# Substitutions in an antibody Fv directed at Maintenance system killer protein

A loop tryptophan, with an arginine beside it, marks the binding site on Maintenance system killer protein. The site also takes in further arginines, several strand residues, a polar loop and a hydrophobic patch on a helix.

Target sequence: MQRTAYHINEVLKLLDKAKDDGATVNMKAWTQDGQTIDYTGWLVRGGSWRGGFHRLVNPANGEVRTVPDIFIFNFLGKPVYL

Starting Fv: VH: QVQLQESGPGLVKPSETLSLTCTVSGGSISNSLIIWGWIRQPPGKGLEWIGSIRSDGKSFYNPSLKSRVTISVDTSKNQFSLKMNSMTAADTAVYYCARVGFISELVRGGPEELVYDYWGQGTLVTVSS VL: QSALTQPPSVSGAPGQRVAISCTGSSANIADDIPVHWYQQLPRTAPKLLIYGNNRASSGVPDRFSGSQSGTSASLVITGLQPEDEADYFCQSDDDDLDADVFGTGTKVTVL

In silico complex, binder last:
Amino acid sequence: MQRTAYHINEVLKLLDKAKDDGATVNMKAWTQDGQTIDYTGWLVRGGSWRGGFHRLVNPANGEVRTVPDIFIFNFLGKPVYL
Amino acid sequence: QVQLQESGPGLVKPSETLSLTCTVSGGSISNSLIIWGWIRQPPGKGLEWIGSIRSDGKSFYNPSLKSRVTISVDTSKNQFSLKMNSMTAADTAVYYCARVGFISELVRGGPEELVYDYWGQGTLVTVSS
Amino acid sequence: QSALTQPPSVSGAPGQRVAISCTGSSANIADDIPVHWYQQLPRTAPKLLIYGNNRASSGVPDRFSGSQSGTSASLVITGLQPEDEADYFCQSDDDDLDADVFGTGTKVTVL
């Protein structure tokens, strides 16, 4: 049976594991102004100790973004639900 | 427009407990993207983060102060509070409440960052016999 | 605890350029840990000035700019004006302490 969606709590556990492993992610998220950004191939970094966000780094160019967890809408090609 | 206002005593005796309240107006304290903080500034010196709290009650503390600090939130009153035990003269400072929120560029998808975007006016707390 | 290190004061005549350094460690200033700057006018609360190393907050004149390299950040004021006389603080996350960290503060004096 093919997976159809991820719960946000599963996504957050996998992001924390990706940070610990130095692995890249496959996800998309909204910005506050309603645009979308594809973070596929980005690394997970620190700054998440407050909860509710993760900091991501594009290894190709060094761009850094702070992403609210509730704005993540696609993970591993599947929808994210809350 | 969000506004924050500190309230509480301006004078505390040594060894006693400081209790401050921050009242938030022009916005709801219950926003899950917002974090509420306490920062202090001794006269003529720099800023020191005391701690922060989310609307769900999860709190975070400066490790050097953690043993004597409690921050709480009361969503029904739109307030959050600071208690600091065992006050000494070294704790004399202006105490600020502040909001940590996401700031973004509306013209394009620029970086969104967590910043202290609103501050109270500050309240001087003097610890003296 | 740990603070970001800033010079205690800098000064300049109107129209001149001043720079304020902010020095930390790899735990609190790095390519992936942004630095923010706050201006504190006399007897007022701090106000956000620069965020994300180099982006100006709304209403901040373009004579204010910021940068980060290695474990240091810099705030530059070009064309210094009398109203720029204030205290300036850098701020970042410290990933080792799980804490917010402010700089020691720099007083800018306009001669």
């Amino acid at each position: 049976m093919q997976r159809t969606a991820y719960h946000i709590n599963e996504v957050l556990k996998l992001l924390d594991k990706a940070k610990d492993d130095g692995a890249t992610v496959n996800m998309k998220a909204w910005t506050q102004d309603g645009q979308t950004i594809d973070y596929t191939g980005w690394l997970v970094r620190g700054g998440s100790w407050r909860g509710g966000f993760h900091r991501l780094v594009n290894p190709a160019n060094g761009e850094v973004r702070t992403v609210p967890d509730i704005f993540i809408f696609n993970f591993l090609g599947k929808p994210v639900y809350l | 427009q969000v506004q924050l206002q500190e309230s509480g005593p301006g004078l505390v005796k040594p060894s006693e407990t400081l209790s401050l309240t921050c009242t938030v107006s022009g916005g709801s304290i219950s926003n899950s993207l917002i974090i509420w903080g306490w920062i202090r500034q001794p006269p003529g010196k720099g800023l020191e983060w005391i701690g922060s709290i989310r609307s769900d009650g999860k709190s975070f503390y400066n490790p050097s102060l953690k043993s004597r600090v409690t921050i709480s939130v009361d969503t029904s009153k739109n307030q959050f509070s600071l208690k600091m035990n065992s006050m000494t003269a070294a704790d004399t400072a202006v105490y600020y409440c502040a909001r940590v929120g996401f700031i973004s560029e509306l013209v394009r998808g620029g970086p969104e960052e967590l910043v202290y975007d609103y501050w109270g006016q500050g309240t001087l707390v003097t610890v003296s016999s | 605890q740990s603070a970001l290190t800033q010079p205690p004061s800098v000064s300049g005549a109107p129209g001149q350029r001043v720079a304020i350094s902010c020095t930390g460690s790899s735990a609190n200033i790095a390519d992936d840990i942004p630095v923010h700057w706050y201006q504190q006018l006399p007897r007022t609360a701090p106000k956000l000035l620069i965020y994300g190393n180099n982006r100006a907050s709304s209403g901040v004149p373009d004579r204010f700019s910021g940068s980060q390299s290695g474990t240091s950040a810099s705030l530059v004021i070009t064309g210094l004006q009398p109203e720029d006389e204030a205290d300036y603080f850098c701020q970042s996350d410290d990933d080792d302490l799980d804490a917010d960290v402010f700089g020691t503060g720099t007083k800018v004096t306009v001669l």

All structures and binding outcomes here are computed predictions, with no affinity measurements behind them. Binder residues are labelled VH or VL, and unlabelled residues belong to the target. Numbering runs sequentially along each chain, without an antibody scheme. Each candidate is built on and compared with the reference, the best design so far, and replaces it only by ranking higher.

(1) The candidate carrying VH E112D is predicted to roughly match the starting reference in binding. In CDR-H3, the glutamate rests against Q32 and hydrogen-bonds to its backbone. The shorter aspartate instead forms a salt bridge with R65 and a backbone-to-backbone hydrogen bond with T66. The exchange appears about even, and the reference stands.

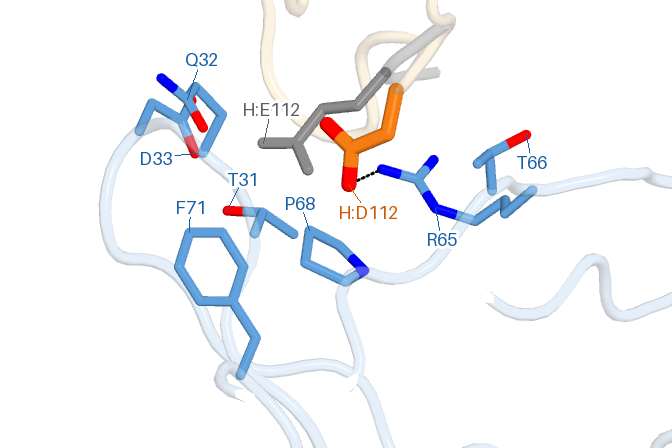
VH E112D is shown with target Q32, R65 and T66, with the old side chain gray, the new one orange and target residues blue. Throughout, dashed lines are the polar contacts of just the one model drawn; the text goes by what most predictions agree on, which may be fewer bonds.

(2) The predicted effect of VH I35R with VL D93F is a large reduction in binding. In the reference, VH I35 of CDR-H1 lies against R50, while VL D93 of CDR-L3 pairs with R50 and R55. The candidate cannot be placed reliably, so its contacts are unknown. Adding a positive charge and removing a negative one beside these arginines plausibly spoils the charge match.

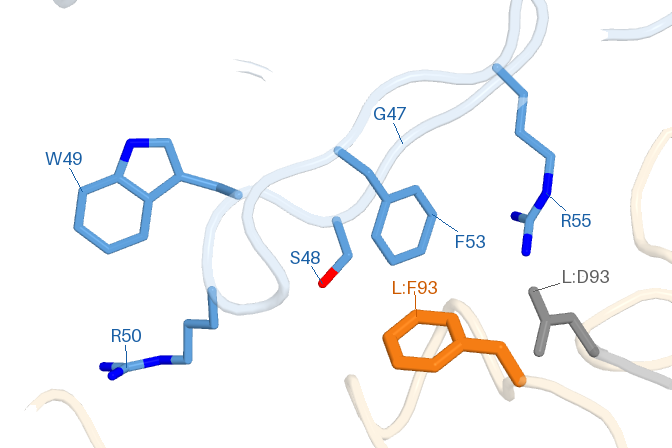
VL D93F is shown with target W49, R50 and R55.

(3) Benchmarked against the reference, VL P34L ranks higher for predicted binding. This CDR-L1 position trades contact with R55 for contact with V64, and VL D93 loses its salt bridge to R55. Leucine against a strand valine is a hydrophobic pairing that may outweigh the loss. This candidate becomes the reference.

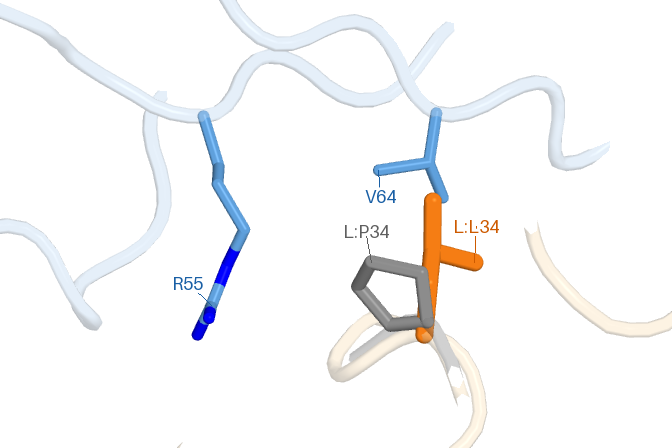
VL P34L is shown with target R55 and V64.

(4) Together, VH I35V, VH R54S, VH D56S and VH E112Y weaken modelled binding. The valine still meets R50, and the tyrosine extends its position's contacts to W30, P68 and F71. However, neither CDR-H2 serine engages the target, so the hydrogen bond from VH R54 to the R50 backbone disappears. R55 also switches partners from VL D95 to VL D93. The tyrosine's wider reach apparently fails to compensate.

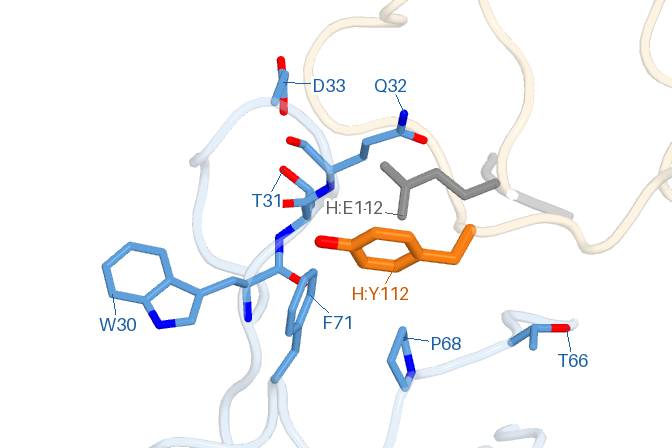
VH E112Y is shown with target W30, T31, Q32, P68 and F71.

(5) VL D100N, compared with the reference, is predicted to reduce affinity sharply. The CDR-L3 aspartate sits against W49 and forms a salt bridge with R50, whereas the asparagine candidate has no dependable bound arrangement. Asparagine is similar in size but neutral, which points to the negative charge as the feature needed here.

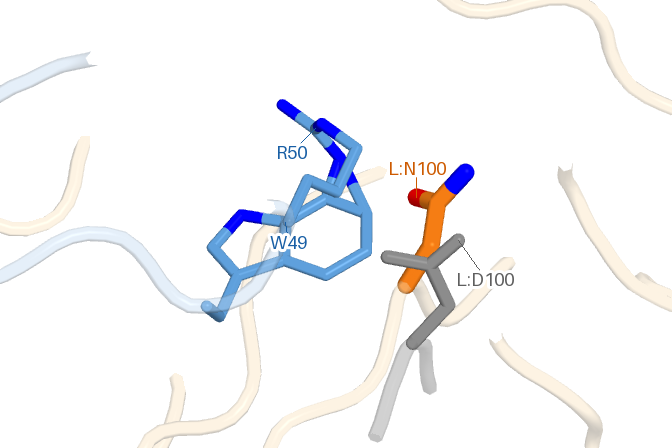
VL D100N is shown with target W49 and R50.

(6) With VH F102Y, VL I33T, VL D93L and VL D98N, binding is expected to be far looser. The leucine touches W49 and R50 but cannot replace the salt bridge to R50. The CDR-H3 tyrosine keeps P68 while giving up Q32 and T66. The asparagine stays on W49, the threonine drops a marginal R55 contact, and VL D32 loses its backbone hydrogen bond to R55. Lost charge pairing and thinner packing may both contribute.

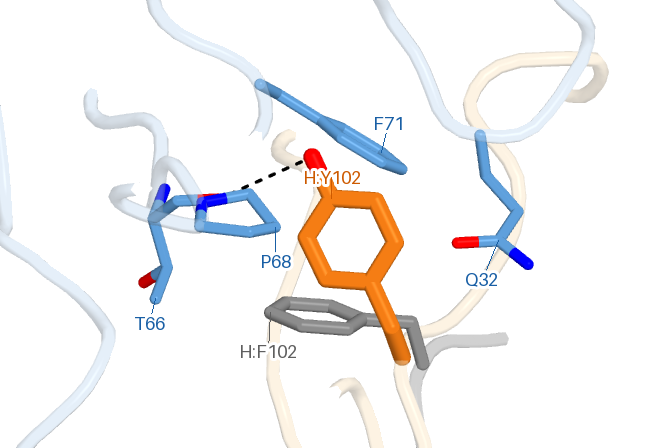
VH F102Y is shown with target Q32, T66 and P68.

(7) The candidate carrying VH F60V underperforms the reference in predicted binding. The CDR-H2 phenylalanine spans W49 and R50, while valine reaches only W49. Among other adjustments, the VH R54 hydrogen bond moves from the backbone of R50 to that of G51, and VL D95 releases R55. A broad ring probably covers this loop better than a small branched side chain.

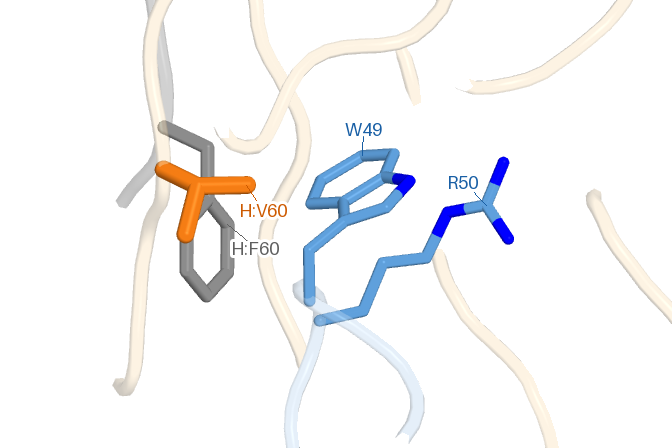
VH F60V is shown with target W49 and R50.

(8) The computed effect of VH S32G, VH R54Y, VH F102Y and VL D98R is a reduction in binding. VH Y54 bonds to the backbone of G51 instead of R50, and VH Y102 again retains only P68. The glycine gives up a faint I70 contact. VL R98 stays against W49 but brings positive charge to an arginine-rich loop. VL D32 also loses its R45 salt bridge, and a new one between VH E113 and R55 seems insufficient compensation.

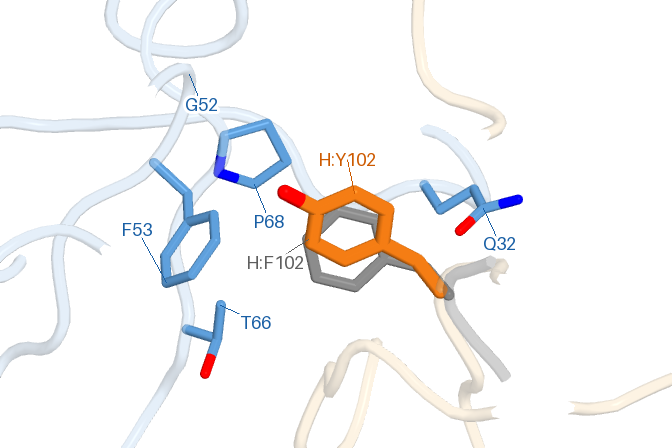
VH F102Y is shown with target Q32, F53, T66 and P68.

(9) Against the reference, the combination of VH F60D, VH P111Q, VL D94I and VL D98P ranks far lower for predicted binding. VH D60 gains a salt bridge to R50 but leaves target W49, as do VL P98 and the framework residue VH W49, and the Fv shifts position. The glutamine only grazes V64 and R65, and the isoleucine, like its predecessor, has no stable partner. Uncovering the target tryptophan may cost more than new salt bridges return.

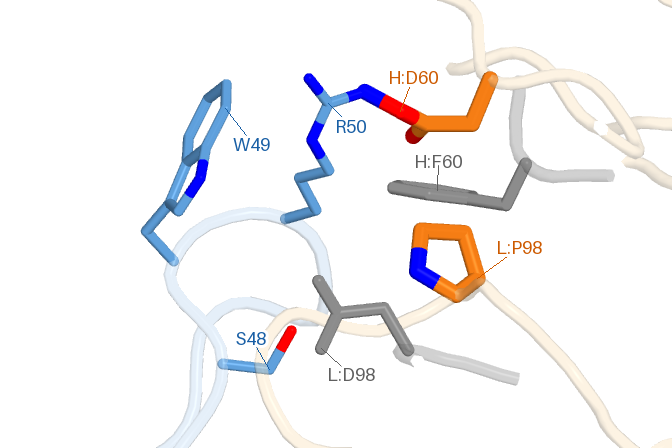
VH F60D and VL D98P are shown with target S48, W49 and R50.

(10) VL D94L greatly weakens modelled binding. Neither side chain at this CDR-L3 position contacts the target consistently, so direct contacts do not explain the result. Elsewhere, VH F102 leaves Q32 and VL D32 loses its backbone bond to R55, while salt bridges to R55 and K19 appear. The aspartate might support the loop's shape or its overall negative charge.

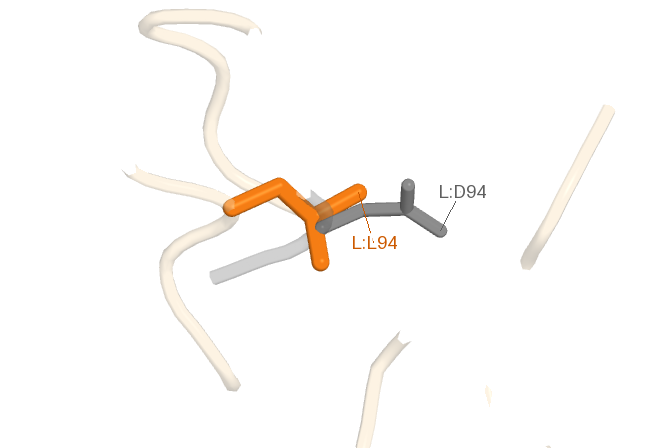
VL D94L is shown with no target residue near enough to draw.

(11) With VH R108G, VH E112H, VH E113P and VL D93S, binding is expected to be much looser. The original residues contact Q35, the T31–Q32 pair, T66 and R50, respectively. No trustworthy complex emerges for the candidate, leaving the cause uncertain. Removing three carboxylates may hurt against this basic site, and glycine and proline could also reshape CDR-H3.

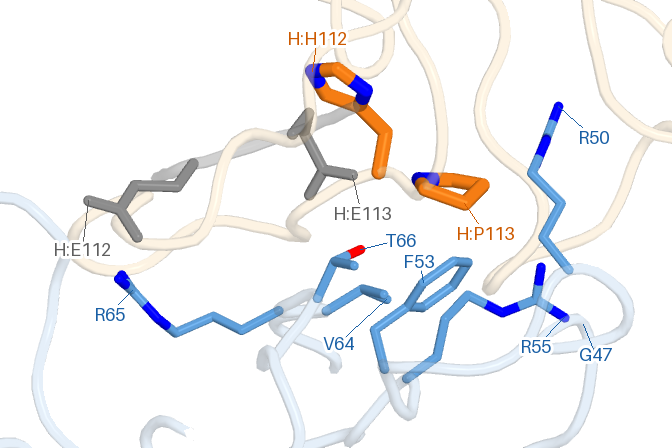
VH E112H and VH E113P are overlaid on the earlier design's pose, with target R55, R65 and T66.

(12) The set VH R54K, VH F60Y, VH R108G and VL D93Y is predicted to reduce affinity greatly. Each new residue makes a hydrogen bond: the lysine to the backbone of G51 instead of R50, both tyrosines to W49, and the glycine, which leaves Q35, to D33. These seem a poor exchange for the lost salt bridge from VL D93 to R50 and hydrogen bond from VH E113 to T66, although no single cause is isolated.

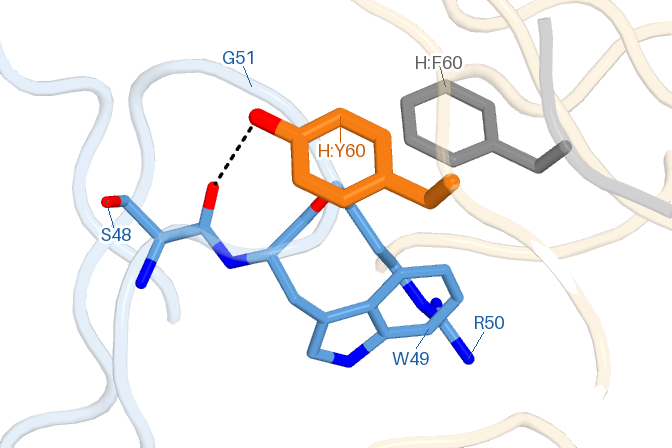
VH F60Y is shown with target W49, R50 and G51.

(13) The candidate carrying VH F60E, VH R108K, VL D31S and VL L34T underperforms the reference in modelled binding. Like valine before it, VH E60 keeps W49 but loses R50. VH K108 and VL T34 only brush Q35 and V64, respectively, where their predecessors sit firmly, and VL S31 stays peripheral. Reduced packing is a plausible cause, along with lost hydrogen bonds to R50, R55 and T66.

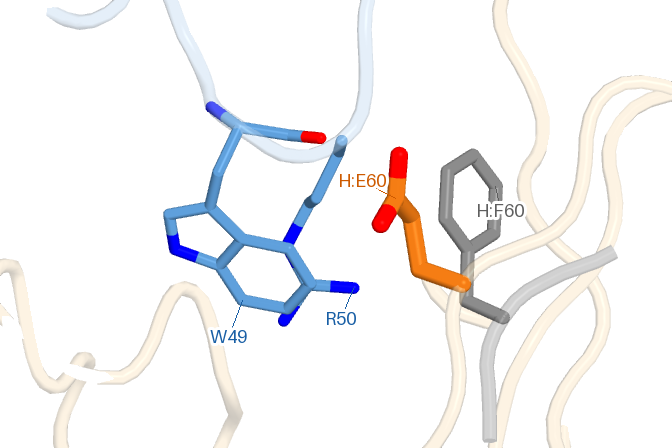
VH F60E is shown with target W49 and R50.

(14) The predicted effect of VH F102L with VL D31I is an improvement in binding. The leucine keeps T66 and P68, adds F53, and now meets Q32 through a backbone hydrogen bond. The isoleucine, like the aspartate, remains at the fringe of the site. Salt bridges also form from VH E112 to R65 and from VL D32 to R55. Leucine may fit this strand surface better than a ring, though neither substitution is tested alone. Both enter the reference.

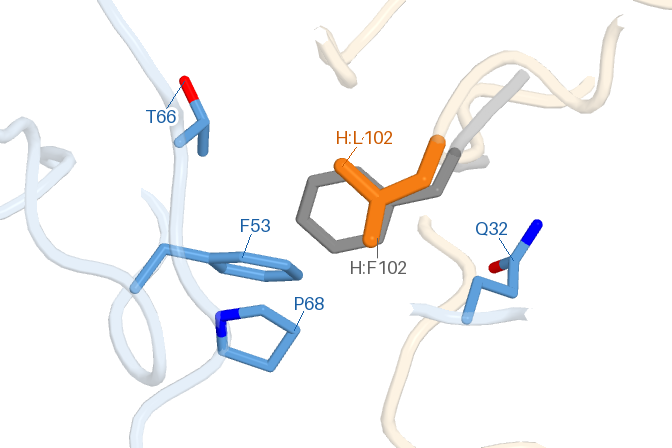
VH F102L is shown with target Q32, F53, T66 and P68.

(15) Benchmarked against this reference, the candidate with VH R54S, VH E113T, VL D32Q and VL D98I ranks lower for computed binding. The shorter VH side chains lose their hydrogen bonds to the R50 backbone and to T66. In CDR-L1, VL Q32 lies against R45 and V57 but lacks the aspartate's salt bridges to R45 and R55. VL I98 still meets W49, so the missing polar links are the likelier explanation.

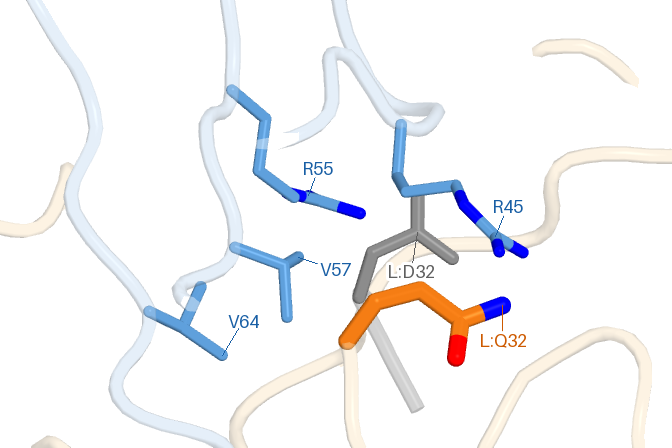
VL D32Q is shown with target R45, R55 and V57.

(16) Pairing VL D32S with VL D95Q weakens predicted binding. The serine still touches R45 but gives up the salt bridges to R45 and R55 and the backbone bond to R55. The glutamine replaces another R55 salt bridge with only glancing contact. These arginines appear to prefer acidic partners, though the two effects cannot be separated.

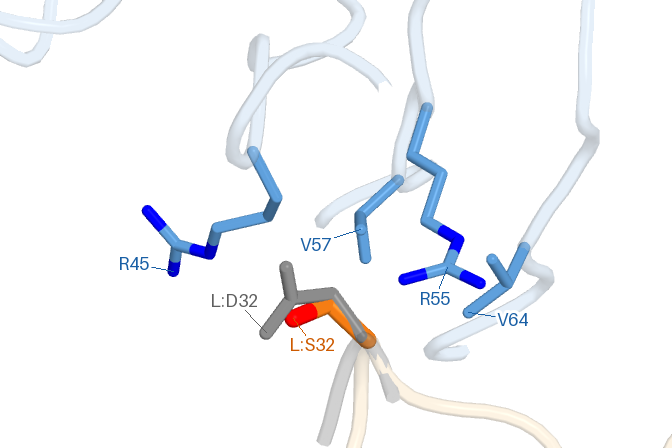
VL D32S is shown with target R45 and R55.

(17) With VH V100L, VH E105S, VH R108P and VL I31D, binding is expected to be tighter. VH L100 packs against R50, which valine scarcely reaches, and VH P108 keeps the Q35 contact without a positive charge. VH S105 edges toward D33, and the restored VL D31 remains marginal. VH G109 and VH E112 gain hydrogen bonds to D33, while VH L102 leaves F53 and T66. A better-seated CDR-H3 may explain the joint gain, and all four substitutions are kept.

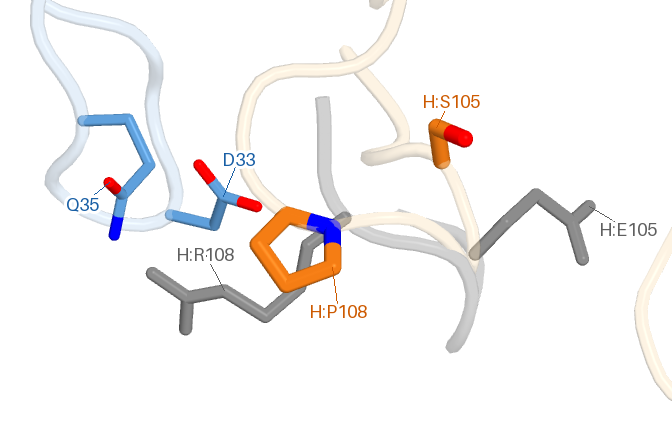
VH R108P and VH E105S are shown with target D33 and Q35.

Candidate 17 is the best design overall, with a confidently modelled interface and predicted binding far better than at the start. Its net substitutions are VH V100L, VH F102L, VH E105S, VH R108P and VL P34L.

Final Fv: VH: QVQLQESGPGLVKPSETLSLTCTVSGGSISNSLIIWGWIRQPPGKGLEWIGSIRSDGKSFYNPSLKSRVTISVDTSKNQFSLKMNSMTAADTAVYYCARLGLISSLVPGGPEELVYDYWGQGTLVTVSS VL: QSALTQPPSVSGAPGQRVAISCTGSSANIADDILVHWYQQLPRTAPKLLIYGNNRASSGVPDRFSGSQSGTSASLVITGLQPEDEADYFCQSDDDDLDADVFGTGTKVTVL

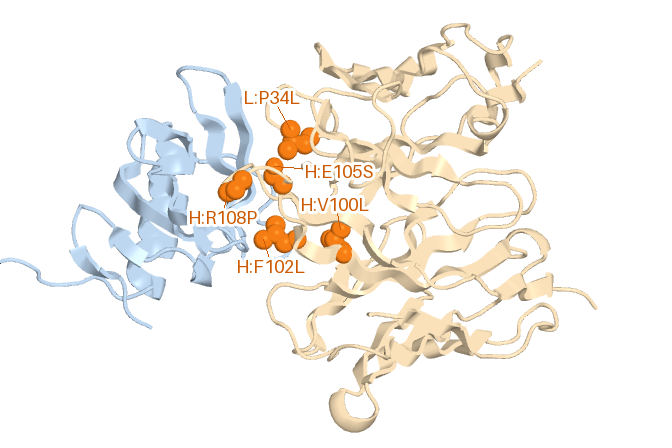
The final complex is shown with the target pale blue, the binder pale orange and side chains that differ from the start as orange spheres.

The predictions favor a binder that meets the target's arginines with an acidic VL: aspartates at VL 93 and VL 100 for R50, VL 32 for R45, and VL 95 for R55. Of these, only VL D100 is tested alone. They also favor retaining VL D94, despite its lack of direct contact. Around W49 and R50, the preferred arrangement has phenylalanine at VH 60 covering both residues and arginine at VH 54 bonding to the backbone.

Elsewhere, the models favor aliphatic packing, most clearly leucine at VL 34 against V64. Leucines at VH 100 and VH 102 and proline at VH 108 have support only as parts of combinations. Glutamate at VH 113 holds T66, and VH 112 accepts either acid. VH L33 on the helical patch and VH L114 on F53 remain untested. The predictions argue against neutralizing the VL aspartates that face arginines or shrinking VH F60 and, less directly, against adding positive charge near R50 or placing tyrosine at VH 102.